Scientist: The target is a bacterial cupin type-2 domain-containing protein: MSGGARARGRRATIAGALERLSGQGGERFAKVLGHGSAEVEVYAPRGHDPQEPHTRDELYFVVSGSGRFVNGPDRHPFGPGDALFAPAGVEHRFEDFTDDLVVWVVFCGPEGGGDPKKDA

The starting minibinder is: MDYDLDFINKILKNLFSGPLEVAGYDENGKKKYLPINIDEFSKESKKALKELEEALEEEDFEDYLQ

The two are predicted to dock like this:
Amino acid sequence: MSGGARARGRRATIAGALERLSGQGGERFAKVLGHGSAEVEVYAPRGHDPQEPHTRDELYFVVSGSGRFVNGPDRHPFGPGDALFAPAGVEHRFEDFTDDLVVWVVFCGPEGGGDPKKDA
Amino acid sequence: MDYDLDFINKILKNLFSGPLEVAGYDENGKKKYLPINIDEFSKESKKALKELEEALEEEDFEDYLQ
Repeated sequence: MSGGARARGRRATIAGALERLSGQGGERFAKVLGHGSAEVEVYAPRGHDPQEPHTRDELYFVVSGSGRFVNGPDRHPFGPGDALFAPAGVEHRFEDFTDDLVVWVVFCGPEGGGDPKKDA
Repeated sequence: MDYDLDFINKILKNLFSGPLEVAGYDENGKKKYLPINIDEFSKESKKALKELEEALEEEDFEDYLQ
């Protein structure tokens, strides 16, 4: 058994990730790959982005879609190919985004790796 | 251009060589790419990102889609 397989070329692809999402019924994210304390997910919010601040630093890489990214006190445009950085504990979300929004999310580091910690 | 995992790998490699350009805004509220340095990340996050970058380069990672 293996929790994953060695990828060759682009086997962990956008198409594969989107297929996983469409098969889930409700969740708008899915694990794609991991190594150590880093994890990559695909995230494809629709309508409203309900996410809460996380305890880990996050990098977003925009695959498709456009809209506004809220990042703490800031709100700015984004589009395909953009990188976005959300420090641990900072409120962030996508707003006013197109129905084709797809991003890679890289979670990095242990829970509570940044400040401030956010958990109830 | 495909923004696949090879794209992520290239970005991570650049992050350890120099600043990454992230989307942000200028003093007038217009979109602008802003540099972010690896120092913006916690020590633990830097370690994790380096390991991920190396795993992506070697194609030695856990693949949850296959």

Every structure and binding outcome here comes from computation rather than experiment.

The first mutant carries E44R, A48R and Y64H. Binder E44 touches target P110, A48 meets S37, A38 and C108, and Y64 lies along target residues 31 to 33. What do these substitutions do to predicted affinity?

Colleague: They lower it sharply, leaving no reliable binding arrangement. Arginine may crowd the space alanine fits, though any of the three could be responsible.

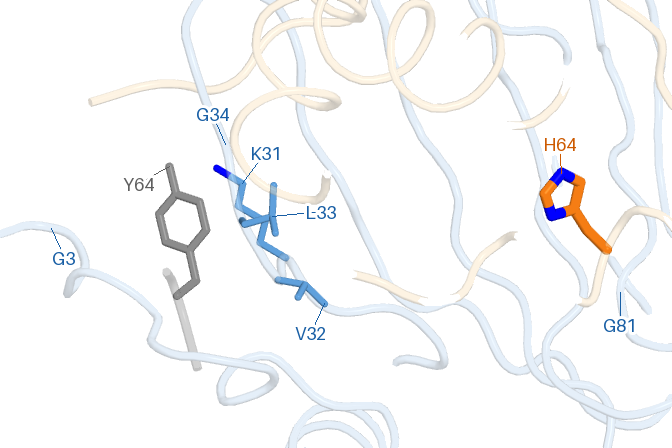
Y64H is overlaid on the earlier pose near target K31, V32 and L33, with the old side chain gray, the new orange and target residues blue. In every panel, a dashed line is a polar contact in that particular model; only those that persist from model to model count as bonds in the text.

Scientist: Say we engineer Y3F and V22I into the binder. Y3 touches target V63, P80 and G81, and V22 touches target A83. Gain, loss, or no real change?

Colleague: No real change is predicted, so we keep the starting design. F3 retains target V63 and a backbone hydrogen bond to W104 but loses P80 and G81, while I22 still meets A83. These conservative changes seem tolerated together.

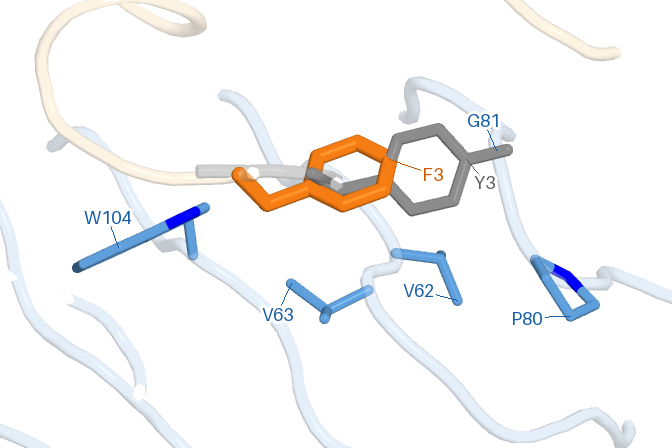
Y3F is shown with target V63, P80, G81 and W104.

Scientist: Binder K31 forms a salt bridge with target D82, A55 touches target H35, and D63 grazes target R11, A12 and V32. Do K31D, A55T and D63M reduce affinity?

Colleague: Yes, predicted affinity falls steeply, and the binder's placement becomes uncertain. Aspartate facing target D82 could turn attraction into repulsion, although that substitution isn't isolated.

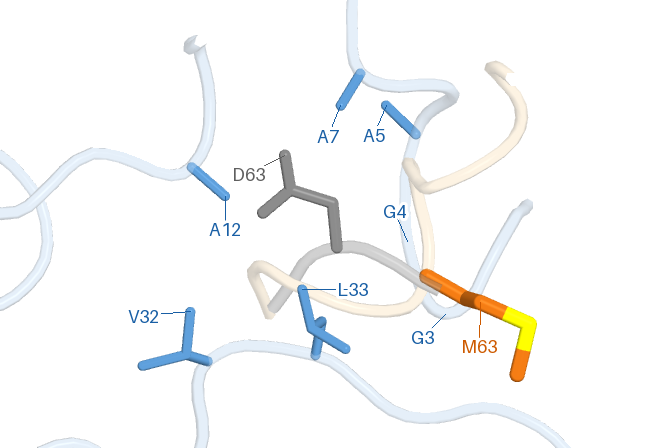
D63M is overlaid on the earlier pose near target A12, V32 and L33.

Scientist: Do D4K, F7L and E51I improve recognition? Binder F7 rests against target F61 and G81, while D4 only brushes target I14 and W104, and E51 target H35 and G36.

Colleague: No, predicted recognition is far worse, with no dependable complex. Losing aromatic packing against target F61 is one possible cause, and the altered charges are another.

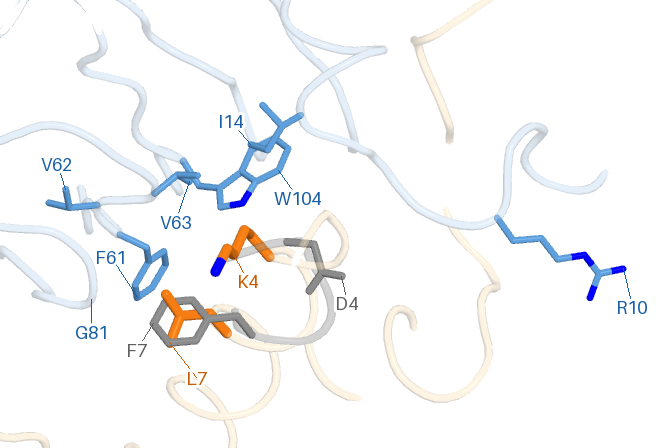
D4K and F7L appear with target I14, F61, G81 and W104.

Scientist: Should Y25E and I36L go into the affinity-maturation round? On the binder's strands, Y25 contacts target H76 and I36 contacts target F85.

Colleague: Yes, they boost predicted binding, and this becomes the working design. E25 stays against H76 and adds a hydrogen bond to its backbone, while L36 keeps F85. The added polar contact may explain the gain, though leucine could also fit better.

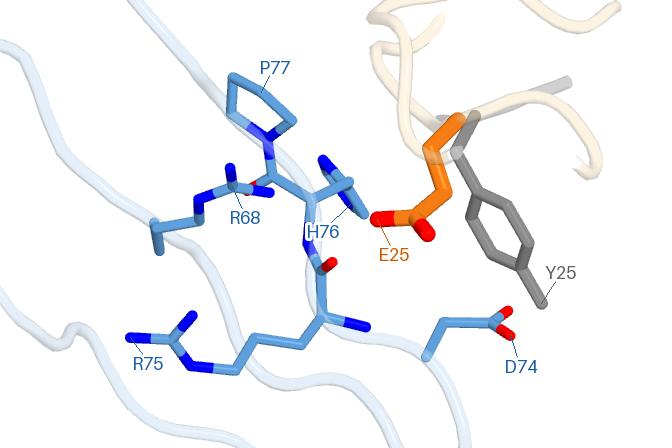
Y25E is shown beside target R68, H76 and P77.

Scientist: Are L20Y and G29S likely to hurt the interaction? Binder L20 sits against target A83, and G29 skims target R68 and P77.

Colleague: Yes, they are predicted to hurt it. Y20 still meets A83 and S29 has no lasting contact, but binder A23 loses its backbone hydrogen bond with A83. The bulkier tyrosine may nudge the first strand out of position.

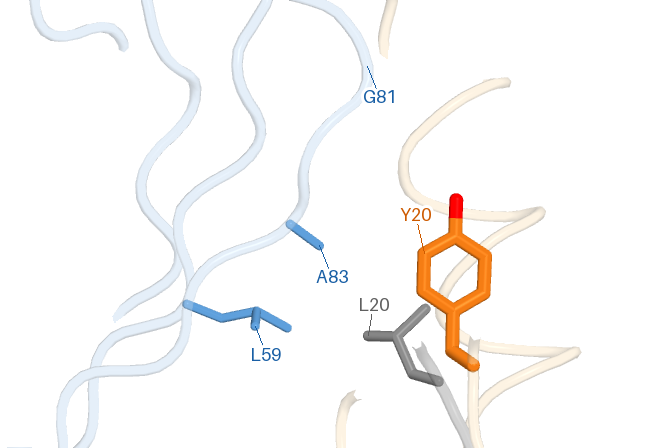
L20Y appears with target L59, G81 and A83.

Scientist: What do L5I, V22I and A23P do to affinity? Binder L5 touches target A12, L33 and W104, and V22 touches A83. Binder A23 meets target D82 and makes backbone hydrogen bonds to H76 and A83.

Colleague: They raise predicted affinity, and all three join the working design. I5 keeps A12 and L33, and I22 keeps A83. Proline lacks the amide hydrogen for bonding to A83, but P23 retains the H76 bond and nestles against target H76, D82 and L84. Binder E25 also gains a salt bridge with target R68. Broader packing and a stiffer backbone plausibly outweigh the lost bond.

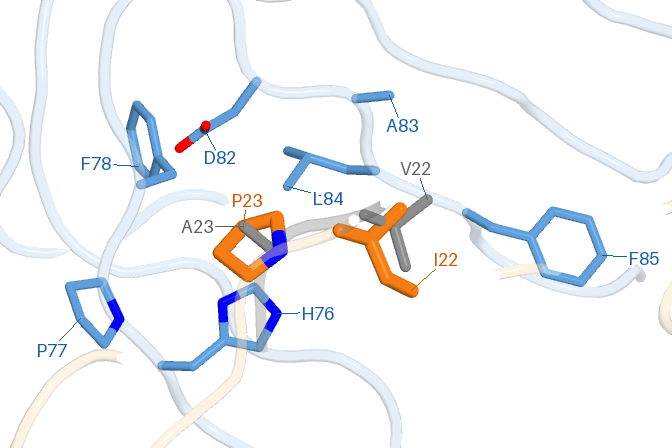
A23P and V22I are shown with target H76, D82, A83 and L84.

Scientist: Say we introduce K31P and Y64F. Binder K31 touches target P77 and pairs with D82, while Y64 lies on target K31, V32 and L33. Gain, loss, or no real change?

Colleague: No real change in predicted binding, so neither is kept. F64 preserves the tyrosine's contacts, suggesting the hydroxyl is dispensable. P31 keeps P77 without the salt bridge, so that charge pair seems inessential here.

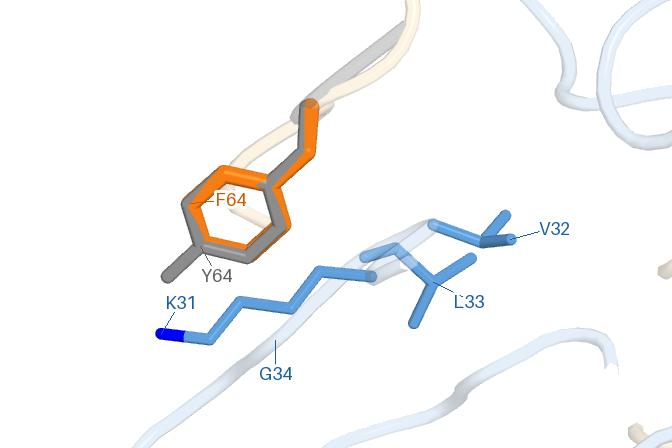
Y64F appears alongside target K31, V32, L33 and G34.

Scientist: Do G24L, E25Y and E40G reduce affinity? Binder G24 grazes target H76 and P77, E25 touches both and pairs with target R68, and E40 brushes target F85.

Colleague: Yes, the predicted loss is large. Y25 keeps the packing without the salt bridge, L24 finds no stable partner, and G40 only skims target D57 and P87. Binder P23 loses target H76 and L84, so added bulk next door may displace the strand.

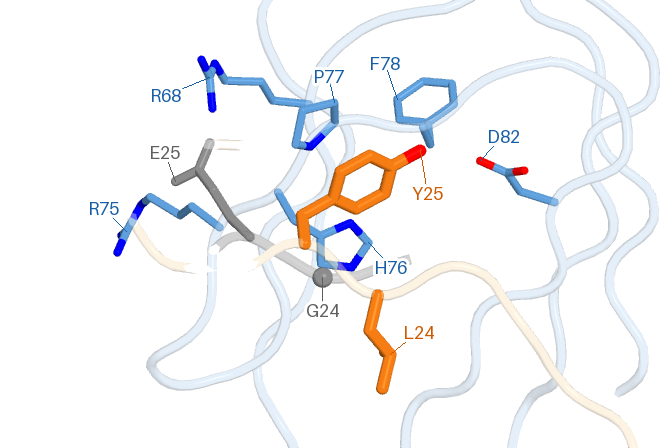
E25Y and G24L are shown with target R68, H76 and P77.

Scientist: Do I5F, I22V and E25Y confer better recognition? Binder I5 contacts target A12 and L33, I22 contacts A83, and E25 has its R68 salt bridge.

Colleague: No, modelled recognition worsens. F5 adds a backbone bond with A12, V22 keeps A83, and Y25 lies against target R75, H76 and P77. However, the salt bridges to target R68 and D82 both disappear, and the extra packing probably cannot compensate.

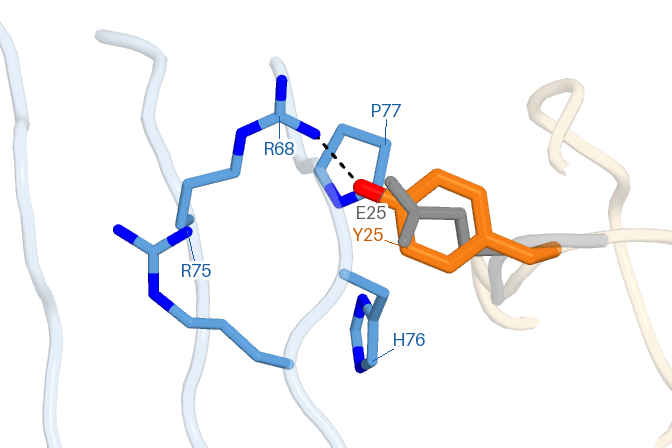
E25Y appears with target R68, R75, H76 and P77.

Scientist: Should Y3F and L36V go into affinity maturation? Binder Y3 touches target V63, P80 and G81 and bonds to W104 through its backbone, while L36 rests on target F85.

Colleague: No, they severely undermine predicted binding. F3 now contacts target F61, V63 and W104, and V36 still reaches F85. Since Y3F is tolerated in an earlier mutant, suspicion falls on the shorter valine, but the contacts don't explain so large a loss.

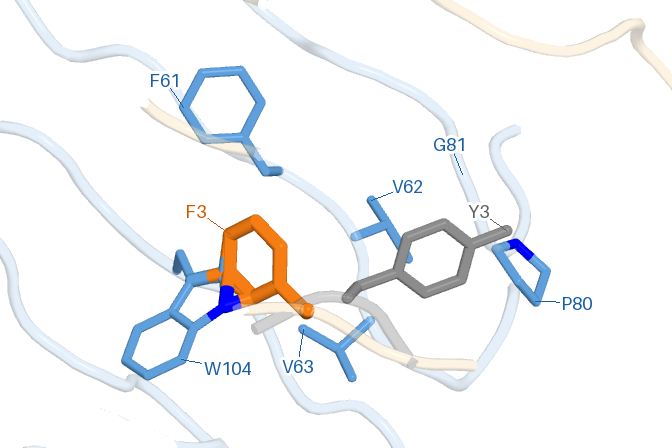
Y3F is shown among target F61, V63, P80 and W104.

Scientist: Are F16P, G18A and Y64F likely to hurt? Binder F16 and G18 have no persistent target contacts, and Y64 runs along target residues 31 to 33.

Colleague: Yes, the predicted interaction weakens. P16 and A18 remain off the target and F64 keeps its contacts, yet binder I22 loses target A83 and P23 loses target H76. Proline may distort the first helix and shift the following strand.

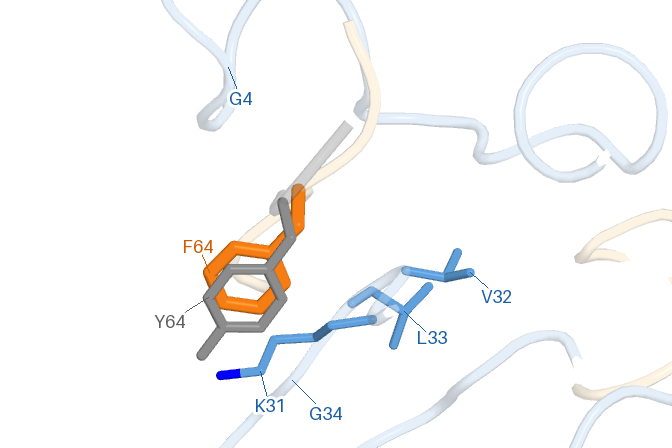
Y64F is drawn beside target K31, V32 and L33.

Scientist: What do L36P and L65F do to affinity? Binder L36 meets target F85, and L65 sits among target A12, G16, A17, R20 and V32.

Colleague: They lower predicted affinity drastically, and no convincing complex emerges. Proline could disrupt the binder's second strand, phenylalanine could overfill the leucine's site, or both.

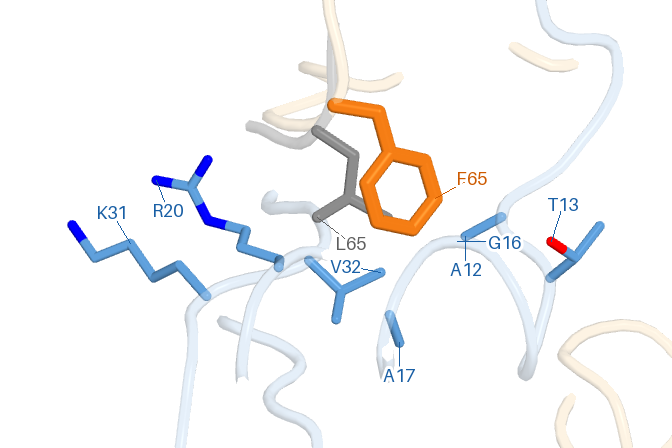
L65F appears among target A12, G16, A17, R20 and V32.

Scientist: Say we put I5L and F7L into the binder's first helix, where I5 touches target A12 and L33 and F7 touches target F61. Gain, loss, or no real change?

Colleague: A predicted loss. L5 keeps both partners, but L7 no longer holds the target, and binder Y3 loses its bond to target W104. Leucine may lack the ring's reach, consistent with the earlier mutant containing F7L.

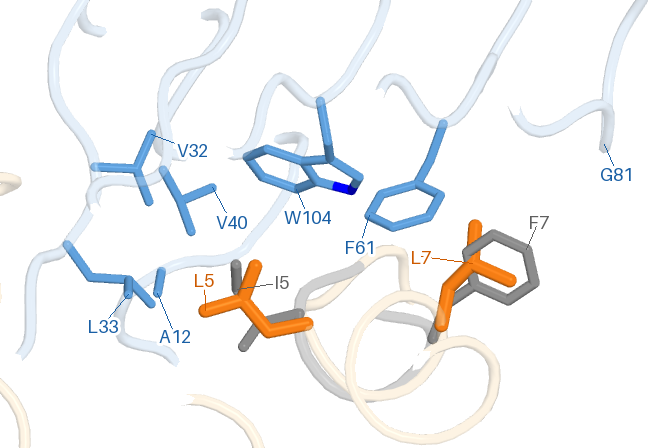
I5L and F7L are shown with target A12, L33, F61 and W104.

Scientist: Do E40I and S45Q reduce affinity? Binder E40 brushes target F85, while S45, in the second helix, hydrogen-bonds to target D57 and the backbone of C108.

Colleague: Yes, predicted affinity drops. I40 settles against F85 and Q45 still bonds to D57, but the C108 hydrogen bond is gone. A short serine seems better suited to bridging both partners.

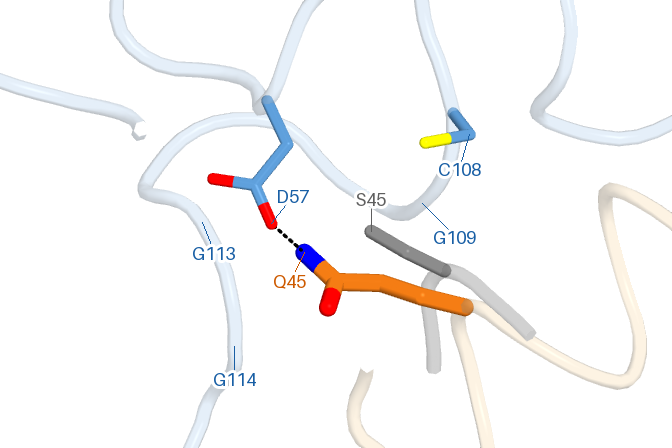
S45Q appears with target D57, C108 and G109.

Scientist: Do I11Q and D60E improve recognition? Binder I11, in the first helix, touches target F61, and the backbone of loop residue D60 bonds to target H35.

Colleague: Yes, predicted recognition improves, and both enter the working design. Q11 and E60 keep those same contacts, while binder D4 gains target I14 and L49 loses target L59. These small shifts don't clearly explain the gain.

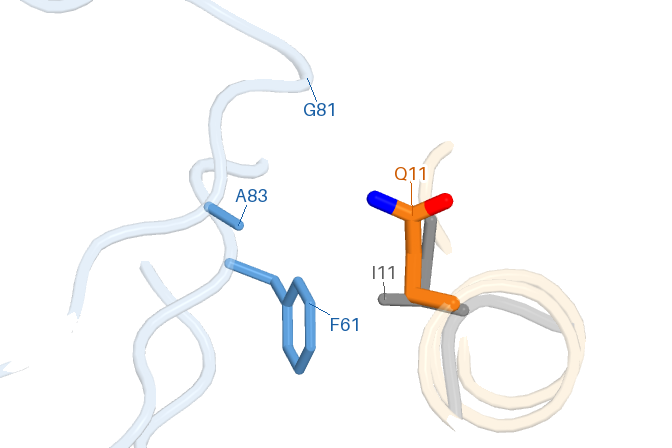
I11Q is shown near target F61, G81 and A83.

Scientist: Should G24Y and S42W go into the maturation round? Binder G24 lightly touches target H76 and P77, and loop residue S42 makes a backbone hydrogen bond to target D57.

Colleague: No, predicted binding is far poorer, and the binder cannot be placed reliably. Both put large rings where small residues sit, so crowding is plausible at either site.

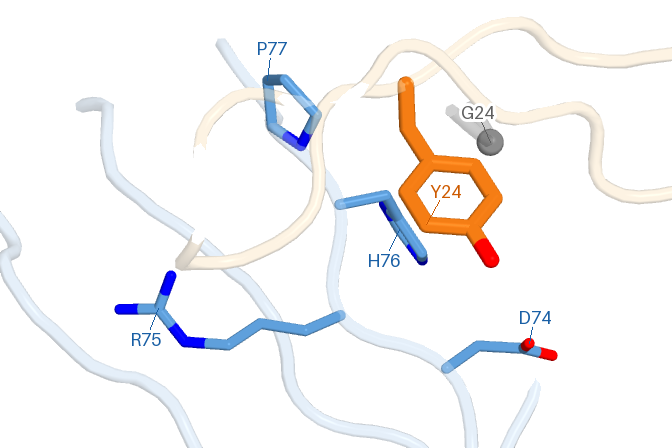
G24Y is overlaid on the earlier pose near target R75, H76 and P77.

Scientist: Are E21K, L56I and E59G likely to hurt? Binder E21 grazes target A83, L56 rests on target L33, and E59 forms a salt bridge with target R11.

Colleague: Yes, binding is expected to weaken. K21 remains peripheral, while I56 and G59 make no lasting contact. Losing both a hydrophobic contact and a charge pair probably accounts for it.

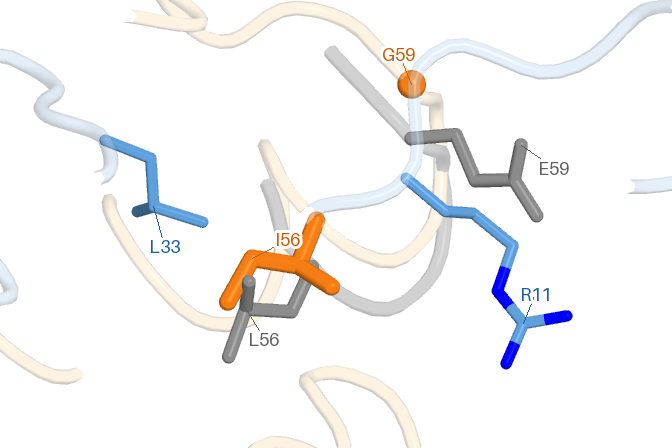
E59G and L56I appear with target R11 and L33.

Scientist: What do I22V and S45E do to affinity? Binder I22 touches target A83, and S45 bridges target D57 and C108.

Colleague: They lower predicted affinity greatly, leaving no trustworthy arrangement. Earlier designs accommodate V22, so glutamate is the likelier cause, bringing extra length and negative charge next to target D57.

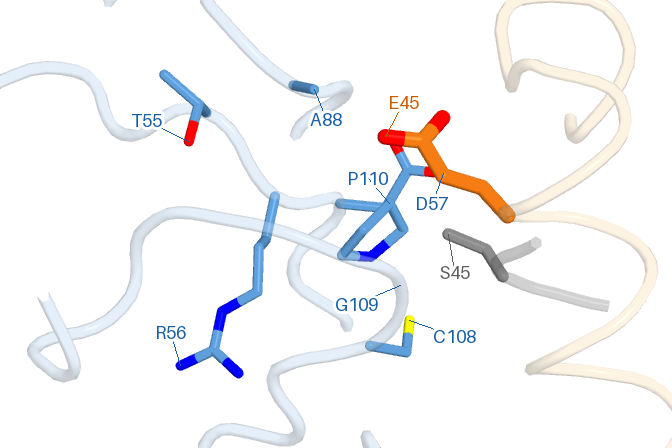
S45E is shown with target D57, C108 and P110.

Scientist: Which design is best overall?

Colleague: The working design with L5I, I11Q, V22I, A23P, Y25E, I36L and D60E, which has a confidently modelled interface and is predicted to bind far better than the start: MDYDIDFINKQLKNLFSGPLEIPGEDENGKKKYLPLNIDEFSKESKKALKELEEALEEEEFEDYLQ

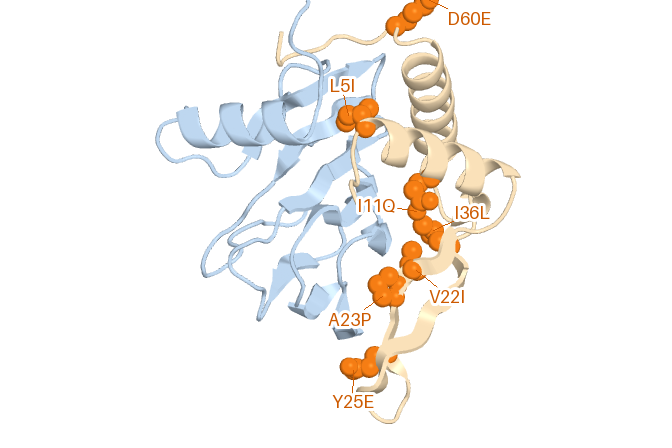
The final complex shows the target in pale blue and the binder in pale orange, with side chains that differ from the start as orange spheres.

Scientist: What does this target want from a binder?

Colleague: The predictions favor broad hydrophobic packing with well-placed polar contacts, though substitutions come in groups, so individual roles remain inferences. Binder I5, I8 and an aromatic residue at 7 cover the surface around target L33, F61, G81 and W104. Binder leucines at 36, 56 and 65 suit target F85, L33 and the site around A17, respectively. Tyrosine or phenylalanine at 64 lies along target residues 31 to 33.

On the binder's first strand, the predictions favor proline at 23 against target H76 and L84, glycine at 24, and glutamate at 25 facing target R68. Elsewhere they favor a small serine at 45 bridging target D57 and C108, and glutamate at 59 facing target R11. They argue against acidic side chains facing target D57 or D82, added bulk at binder positions 24, 42, 45 and 48, and proline at 16 or 36.